# A helical minibinder against a Pseudomonas acyltransferase

A tryptophan set in a β-strand is the landmark of this site on the RTX toxin-activating lysine-acyltransferase of Pseudomonas. Facing it is a minibinder of 63 residues and three helices. The structures and binding effects described here all come from computation, not experiment.

Target sequence: MVICGVVSLKKIFDFKLSCKNSVVINKAQLLGFACLVASMSIRYSCLSIRTLRFWLCPAIDHEQILIFFDKSSRPIGYVTWAHLAEDSEERLLKHRDFTIHPSEWNEGGRTWIIDFCVPFGGVKEAVRILKNYFQDENIKTVCWARRNEDYMIRKVGCYQLFRRSRIGSAKLC

Starting binder: SEEEYRERYKEADDLYDELLEAARKANGGGELSDEQIEEIFERVYEETGINADEFFEYIFRNN

Structure prediction before any mutation:
């Protein structure tokens, strides 16, 4: 029974021992998997827990993440991407400390790789999986601001994905 | 050698950028057809010996 706000205050603070909401559980599991992977990479040794709110959580909330698993179902890699509007692209390209606000991750612009973390290798298979996923989602162009050790942009690339020709399958190989 | 490997892939990356930009200008700034992209990768392969799969693996490996 739902009663106007005053009586429901006790239910707002009704603590539970576990969560039964499958969406919340799934997102927590994805975050756990991504953190396990990231913990194996020296590149993330200085990340704070608060930084996770801006680096991983928005990608998970927007379902703009893939987790790669080995045959034993252990997480071994992940990739995140964002669909940035022009003002967000400008910030990404101009600032070493680029931070995307959670609301900016899916603004309908060009698709940008934000993080590609494969500390155990397997790049060839990860790329194959990602290309197939993007093609199935009709994402044909993927951009990436690749940075050096001091976070200055080394190269900005925009890569148009393309389906392999069926005729004479060796045409590009 | 590792240095020769890196130089070949940088050449392929730069050539891809040049050919893509030229093709987009010819199209008036739009996306290329699959055939146009195939032609770009044929040209990259002819000049560098690097095919499309190797190219994308390099891009992601050296992020």
């Amino acid at each position: 029974m739902v009663i106007c706000g005053v009586v429901s205050l006790k239910k707002i603070f009704d603590f539970k021992l576990s969560c039964k909401n499958s969406v919340v559980i799934n997102k927590a599991q994805l975050l756990g998997f991504a953190c396990l992977v990231a913990s194996m990479s020296i590149r993330y040794s200085c990340l704070s827990i608060r930084t996770l709110r801006f680096w991983l959580c928005p990608a998970i909330d927007h379902e703009q993440i893939l987790i790669f698993f080995d045959k034993s179902s252990r997480p071994i890699g992940y990739v995140t991407w964002a669909h940035l509007a022009e003002d967000s692209e400008e910030r990404l390209l101009k600032h070493r400390d680029f931070t995307i606000h959670p609301s900016e991750w899916n603004e309908g612009g060009r698709t940008w790789i934000i993080d590609f973390c494969v500390p155990f290798g397997g790049v060839k298979e990860a790329v194959r999986i990602l290309k197939n996923y993007f093609q199935d989602e009709n994402i044909k162009t993927v951009c990436w601001a690749r940075r050096n050790e001091d976070y200055m942009i080394r190269k900005v690339g925009c890569y148009q994905l393309f389906r392999r020709s069926r005729i004479g399958s060796a045409k590009l190989c | 050698s590792e240095e020769e490997y890196r130089e070949r892939y940088k050449e392929a990356d730069d050539l891809y950028d040049e050919l893509l930009e030229a093709a987009r200008k010819a199209n008036g700034g739009g996306e290329l057809s699959d055939e146009q992209i195939e032609e770009i990768f044929e040209r990259v392969y002819e000049e560098t010996g690097i095919n499309a799969d190797e190219f994308f693996e390099y891009i992601f490996r050296n992020n």

Each variant is compared with the baseline, the best design up to that point. Replacements are always in the binder, and the partners they touch belong to the target.

## Helix 1 and the target's strands

The first replacement is Y16L. The binder's Y16 rests against target Y159 and hydrogen-bonds to the backbone of Q160. Engineered into the baseline, Y16L is predicted to loosen binding. The variant has no reliable pose, but leucine lacks both ring and hydroxyl, and either loss could matter.

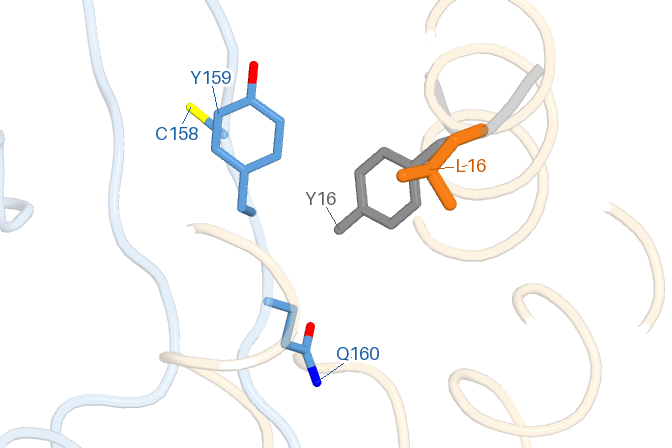
Y16L is laid onto the baseline pose near target C158, Y159 and Q160, with the old side chain gray, the new one orange and the target's residues blue. Each close-up shows one of several predicted models, with close polar atoms joined by dashes; only those that persist from model to model count as bonds in the text.

D13W replaces an aspartate that forms salt bridges with target R146 and K155. Under this replacement, the modelled interface becomes much weaker. No dependable arrangement emerges; a bulky, neutral indole probably suits two positive charges poorly.

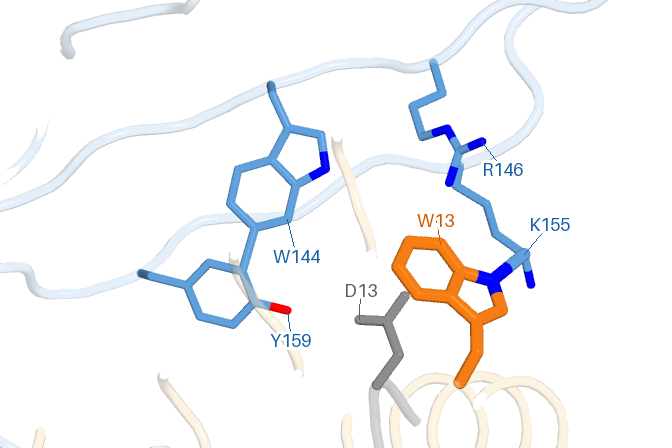
D13W is shown with target W144, R146, K155 and Y159.

## Helix 3 and the flanking contacts

F56Q comes with Y58F. The binder's F56 lies against target Y159 and L161, while Y58 only grazes R146. On prediction, the pair is a loser for binding. Q56 hydrogen-bonds to target K131, and F58 remains peripheral. Elsewhere, the hydrogen bonds from binder E31 to target T141 and from binder N63 to target R43 disappear. Lost nonpolar packing at 56 is a plausible cause, though the two replacements cannot be separated.

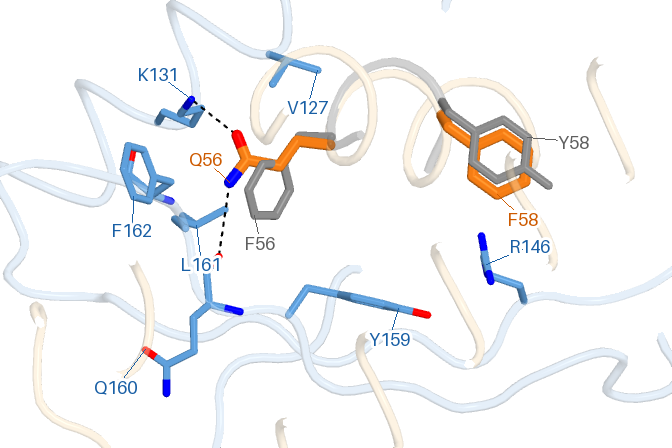
F56Q and Y58F appear with target K131, R146, Y159 and L161.

The next variant combines D13Q and F60H. D13 pairs with target R146 and K155, and F60 sits in a hydrophobic patch formed by I113, F116, V127, L130 and the landmark W144. The combination seems to diminish predicted affinity sharply. Its placement is uncertain, and either the missing charge or a polar ring in a greasy patch could be responsible.

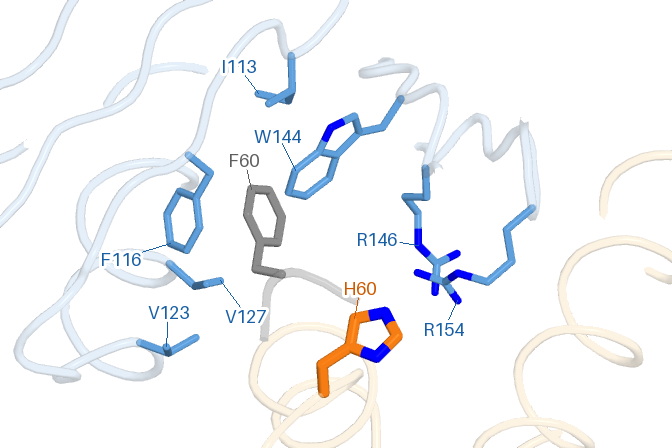
F60H is laid onto the baseline pose among target I113, F116, V127 and W144.

E38Y is paired with F55M. The binder's E38 leans on target F162 and forms a salt bridge with K171, while F55 touches Y159. Together the replacements make the binder bind worse in the model. No trustworthy pose shows whether the lost acid or the lost phenyl ring matters more.

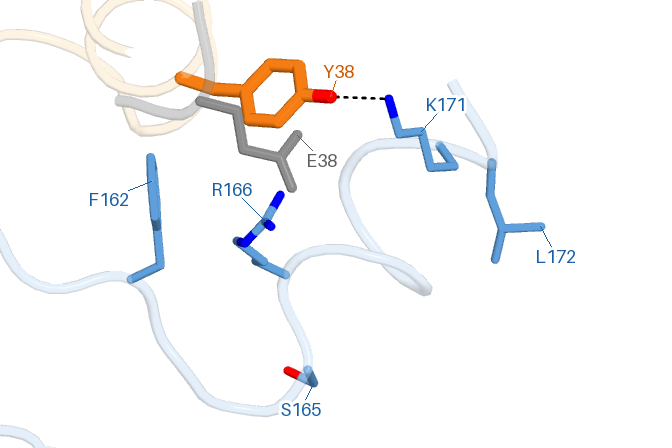
E38Y is shown near target F162 and K171.

## The basic patch

D13L puts an aliphatic side chain in place of the aspartate that bridges target R146 and K155. Built into the baseline, it loosens predicted binding greatly. The complex is poorly defined. Leucine branches as aspartate does, which suggests that shape alone is not enough here.

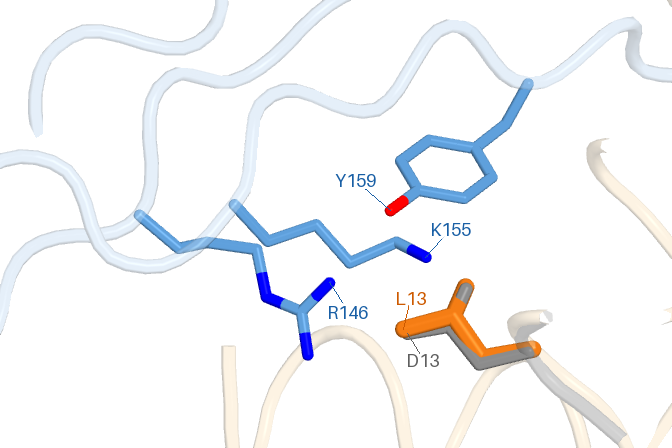
D13L is laid onto the baseline pose beside target R146, K155 and Y159.

D13N exchanges the same bridging carboxylate for an amide. With it, the interface is expected to become weaker, although the drop is smaller than with leucine or tryptophan. Again no pose is reliable. Asparagine keeps the size and polarity of aspartate, so the negative charge is probably what the basic patch favors.

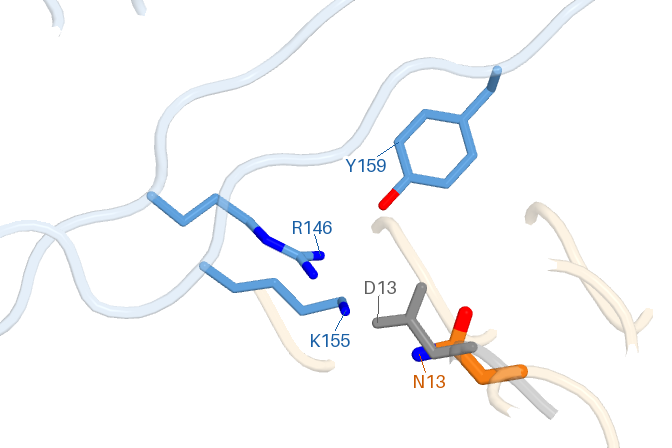
D13N appears with target R146, K155 and Y159.

## The faces of helices 2 and 3

F55I and E57R change two residues of helix 3, which lie against target Y159 and K124 respectively. This variant is a heavy loser for predicted binding, and it cannot be placed with confidence. Arginine near a lysine may bring repulsion, and isoleucine gives up an aromatic surface, but neither effect is isolated.

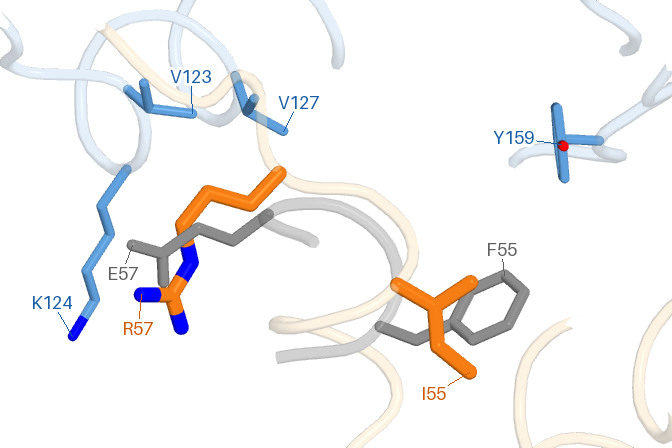
E57R and F55I are laid onto the baseline pose near target K124 and Y159.

F41R accompanies F60R. The binder's F41 has no lasting contact with the target, whereas F60 occupies the hydrophobic patch. The two arginines appear to diminish computed affinity severely, and no settled pose results. Burying a charge at 60 would be costly, and losing F41 might also disturb the binder's own fold.

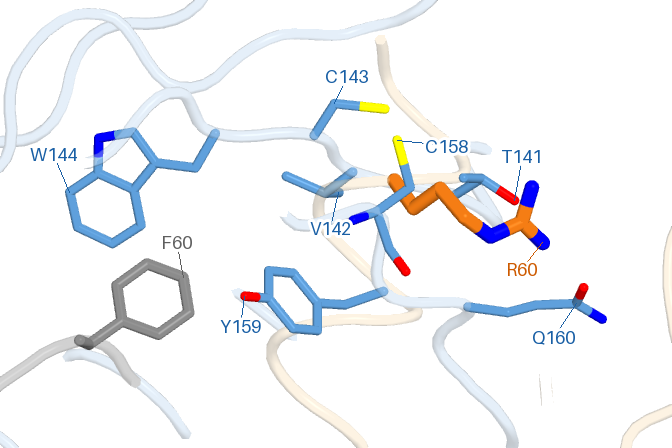
F60R is laid onto the baseline pose, with target V142, W144 and Y159 among the residues drawn.

E42F replaces a glutamate that rests against target K171. The model has this variant binding worse, in no well-defined orientation. A large hydrophobic ring may be ill-suited to a position that normally carries a charge.

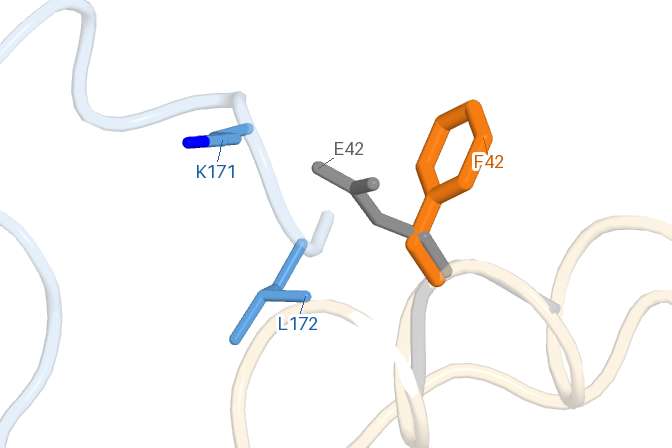
E42F is laid onto the baseline pose next to target K171 and L172.

D34A is made together with I59F. The binder's D34 only brushes target F162 and R163, while I59 nestles against W144, R146 and Y159. Introduced into the baseline, the pair is computed to loosen binding. Crowding by phenylalanine is conceivable, but with two changes and an uncertain pose the cause stays open.

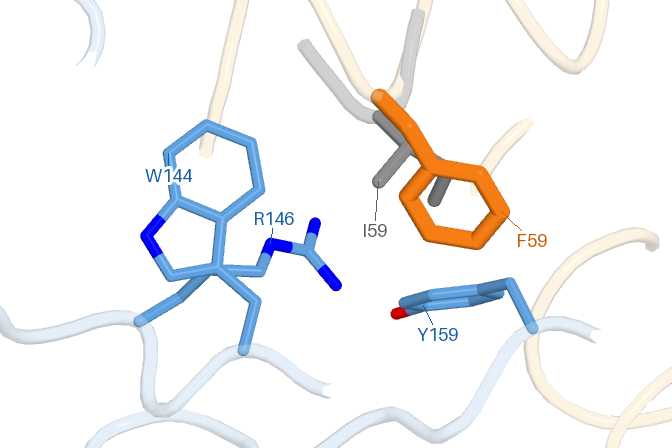
I59F is laid onto the baseline pose against target W144, R146 and Y159.

## Around the aromatic side chains

Y16L returns, now with F56W. Both original rings touch target Y159; Y16 also bonds to the Q160 backbone, and F56 reaches L161. Under these replacements, the predicted interface becomes far weaker, with no credible pose. The drop exceeds that of Y16L alone, so the larger indole probably adds a penalty, at least in this setting.

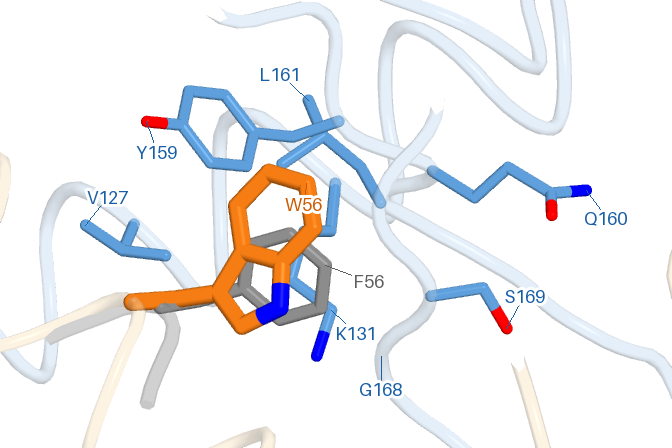
F56W is shown with target V127, K131, Y159 and L161.

E38D is combined with F60M. E38 contacts target F162 and K171, and F60 fills the patch beside W144. By prediction, the pair is a winner for binding, and it becomes the baseline. The binder shifts its pose. D38 hydrogen-bonds to target Q160 and lies against R163 in a salt bridge, while M60 keeps I113, F116 and V127 but leaves L130 and W144.

Binder Y16 gives up target Y159 and Q160 for W144 and G157, D17 gains packing on K155, and E31 loses its bond to T141. A flexible, still nonpolar methionine and a shorter acid may let the helices seat better, though neither can take the credit alone.

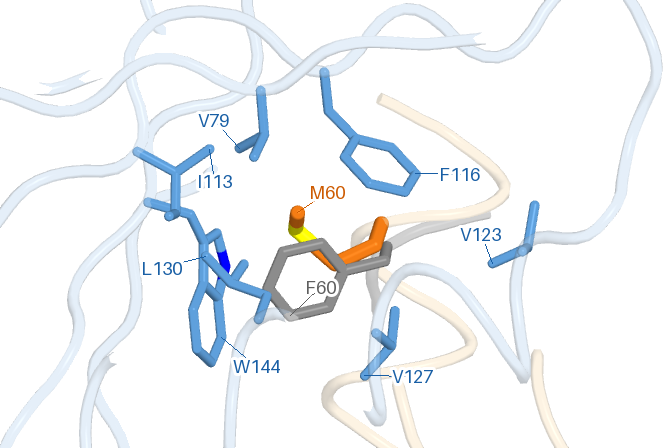
F60M is shown among target I113, F116, V127, L130 and W144.

## Acids on helices 1 and 2

D17N neutralizes a binder residue that both lies along target K155 and forms a salt bridge with it. The replacement seems to reduce predicted affinity. The pose is uncertain, but the loss of charge near the basic patch is the simplest explanation.

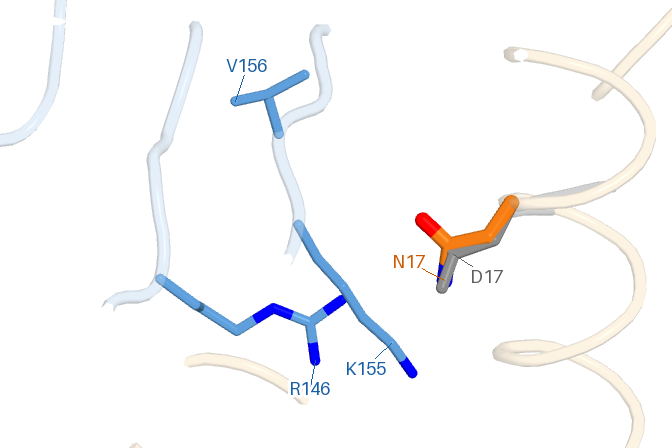
D17N is laid onto the baseline pose near target R146, K155 and V156.

D34Y comes with E39Q. In this baseline, D34 presses against target Q160 and hydrogen-bonds to it through its own backbone; E39 has no persistent partner. The pair makes the binder bind much worse in the calculations, leaving its position unresolved. Tyrosine might crowd that close approach, although the variant also removes two negative charges.

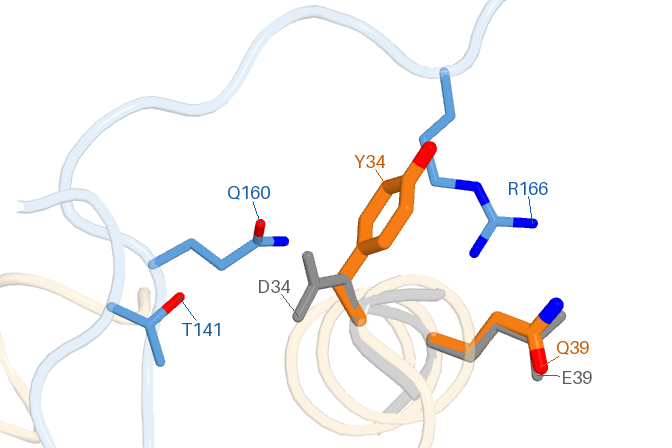
D34Y and E39Q are laid onto the baseline pose, with target T141, Q160 and R166 drawn.

E42W alters a glutamate that now makes no consistent contact with the target. Placed in the baseline, it is predicted to loosen binding greatly, and no convincing pose is found. The contacts do not explain this, though it agrees with E42F in disfavoring a large aromatic residue here.

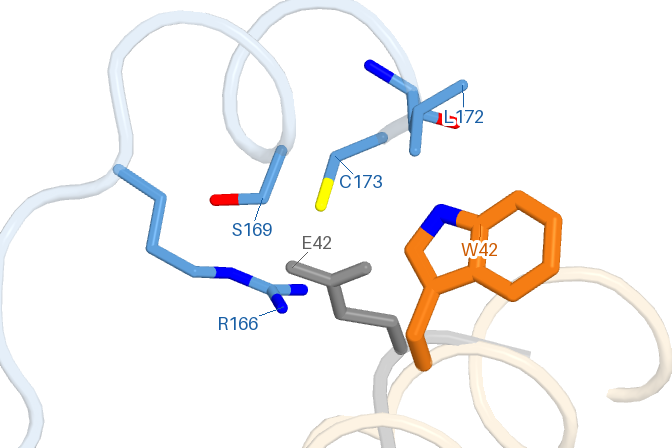
E42W appears with target R166, S169, L172 and C173.

## The strand from V156 to Y159

Y16N is paired with F56I. Y16 now covers target W144 and G157 and hydrogen-bonds to the C158 backbone, while F56 touches V127, V142, W144 and Y159. With both replaced, the modelled interface becomes weaker. The pose moves: N16 merely skims C158 and Y159, and I56 retains only Y159. Binder D34 and D38 lose packing and a hydrogen bond, respectively, to target Q160. New contacts elsewhere, including a salt bridge from binder E42 to target R163, apparently cannot make up for the two rings.

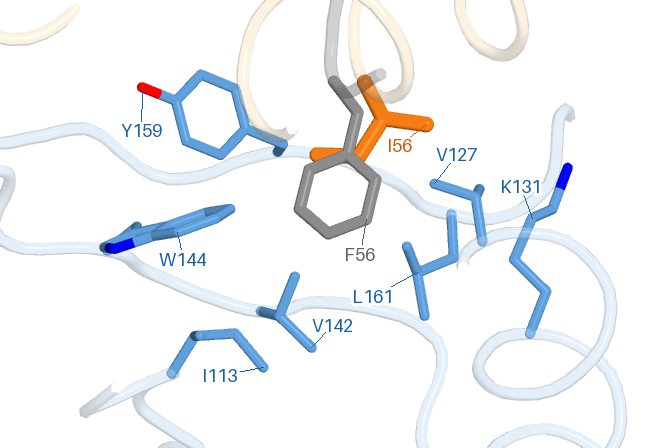
F56I is shown with target V127, V142, W144 and Y159.

L20W is made with I59V. The binder's L20 touches target V156, and I59 rests on W144 and R146. This pair counts as a predicted winner and is carried forward as the baseline. W20 spreads across V156, G157 and C158, while V59 keeps both of isoleucine's partners.

Binder R24 and E31 gain packing on target L93 and E89 respectively, and D34 forms a salt bridge with R110. The salt bridges from D17 to K155 and from D38 to R163 are lost. The indole's broader coverage of the strand is an attractive explanation, but valine may contribute too.

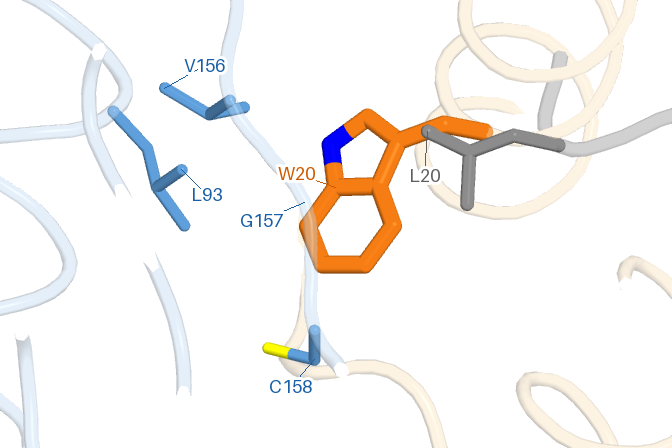
L20W is shown with target L93, V156, G157 and C158.

## The loop after helix 1

E31R reverses a charge in the binder's loop. E31 forms a salt bridge with target R110 and packs against it and E89, but it also sits close to the negative charges of E86 and E89. The replacement seems to enhance predicted affinity, and it is kept. R31 lies against all three residues, forms salt bridges with E86 and E89, and hydrogen-bonds to E90 through its backbone. Pairing with both acids probably outweighs the new repulsion from R110 and the loss of a salt bridge between binder D53 and target R163.

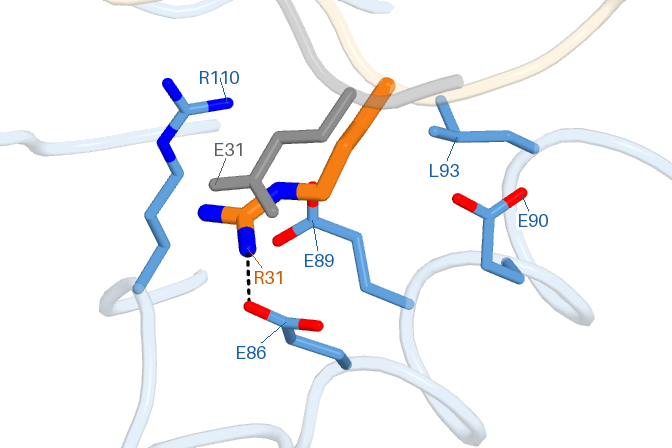
E31R is shown with target E86, E89, E90 and R110.

## The assembled interface

This last variant is the best overall. It carries L20W, E31R, E38D, I59V and F60M, has a confidently modelled interface, and is predicted to bind far better than the starting design.

Final binder: SEEEYRERYKEADDLYDELWEAARKANGGGRLSDEQIDEIFERVYEETGINADEFFEYVMRNN

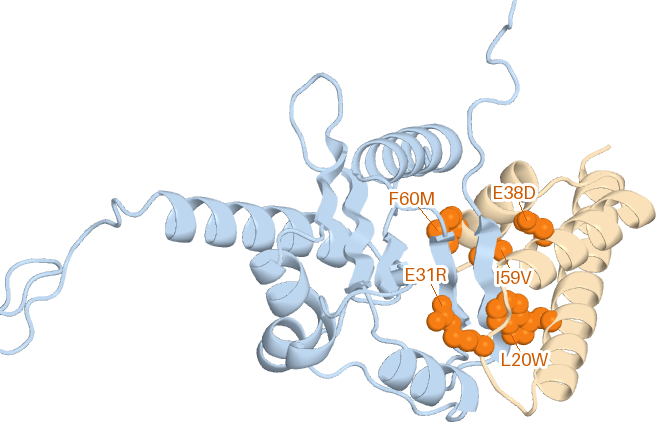
The whole final complex shows the target in pale blue and the binder in pale orange, with side chains that differ from the start as orange spheres.

The predictions favor a nonpolar center on and around target W144. Binder Y16 and F56 supply aromatic rings, V59 a compact aliphatic group, and M60 a flexible one against target I113, F116 and V127, while W20 covers the strand from V156 to C158. Most of these preferences rest on paired replacements, so they are less certain individually.

Around that center, the predictions favor complementary charge: aspartates at binder positions 13 and 17 near target R146 and K155, arginine at 31 facing E86 and E89, and short acids at 34 and 38 beside Q160. They argue against neutralizing 13 or 17, putting leucine at 16, or placing a large aromatic residue at 42. More tentatively, they disfavor polar or charged side chains at 60, the loss of phenylalanine at 55 or 56, and added bulk at 34, 38 or 59.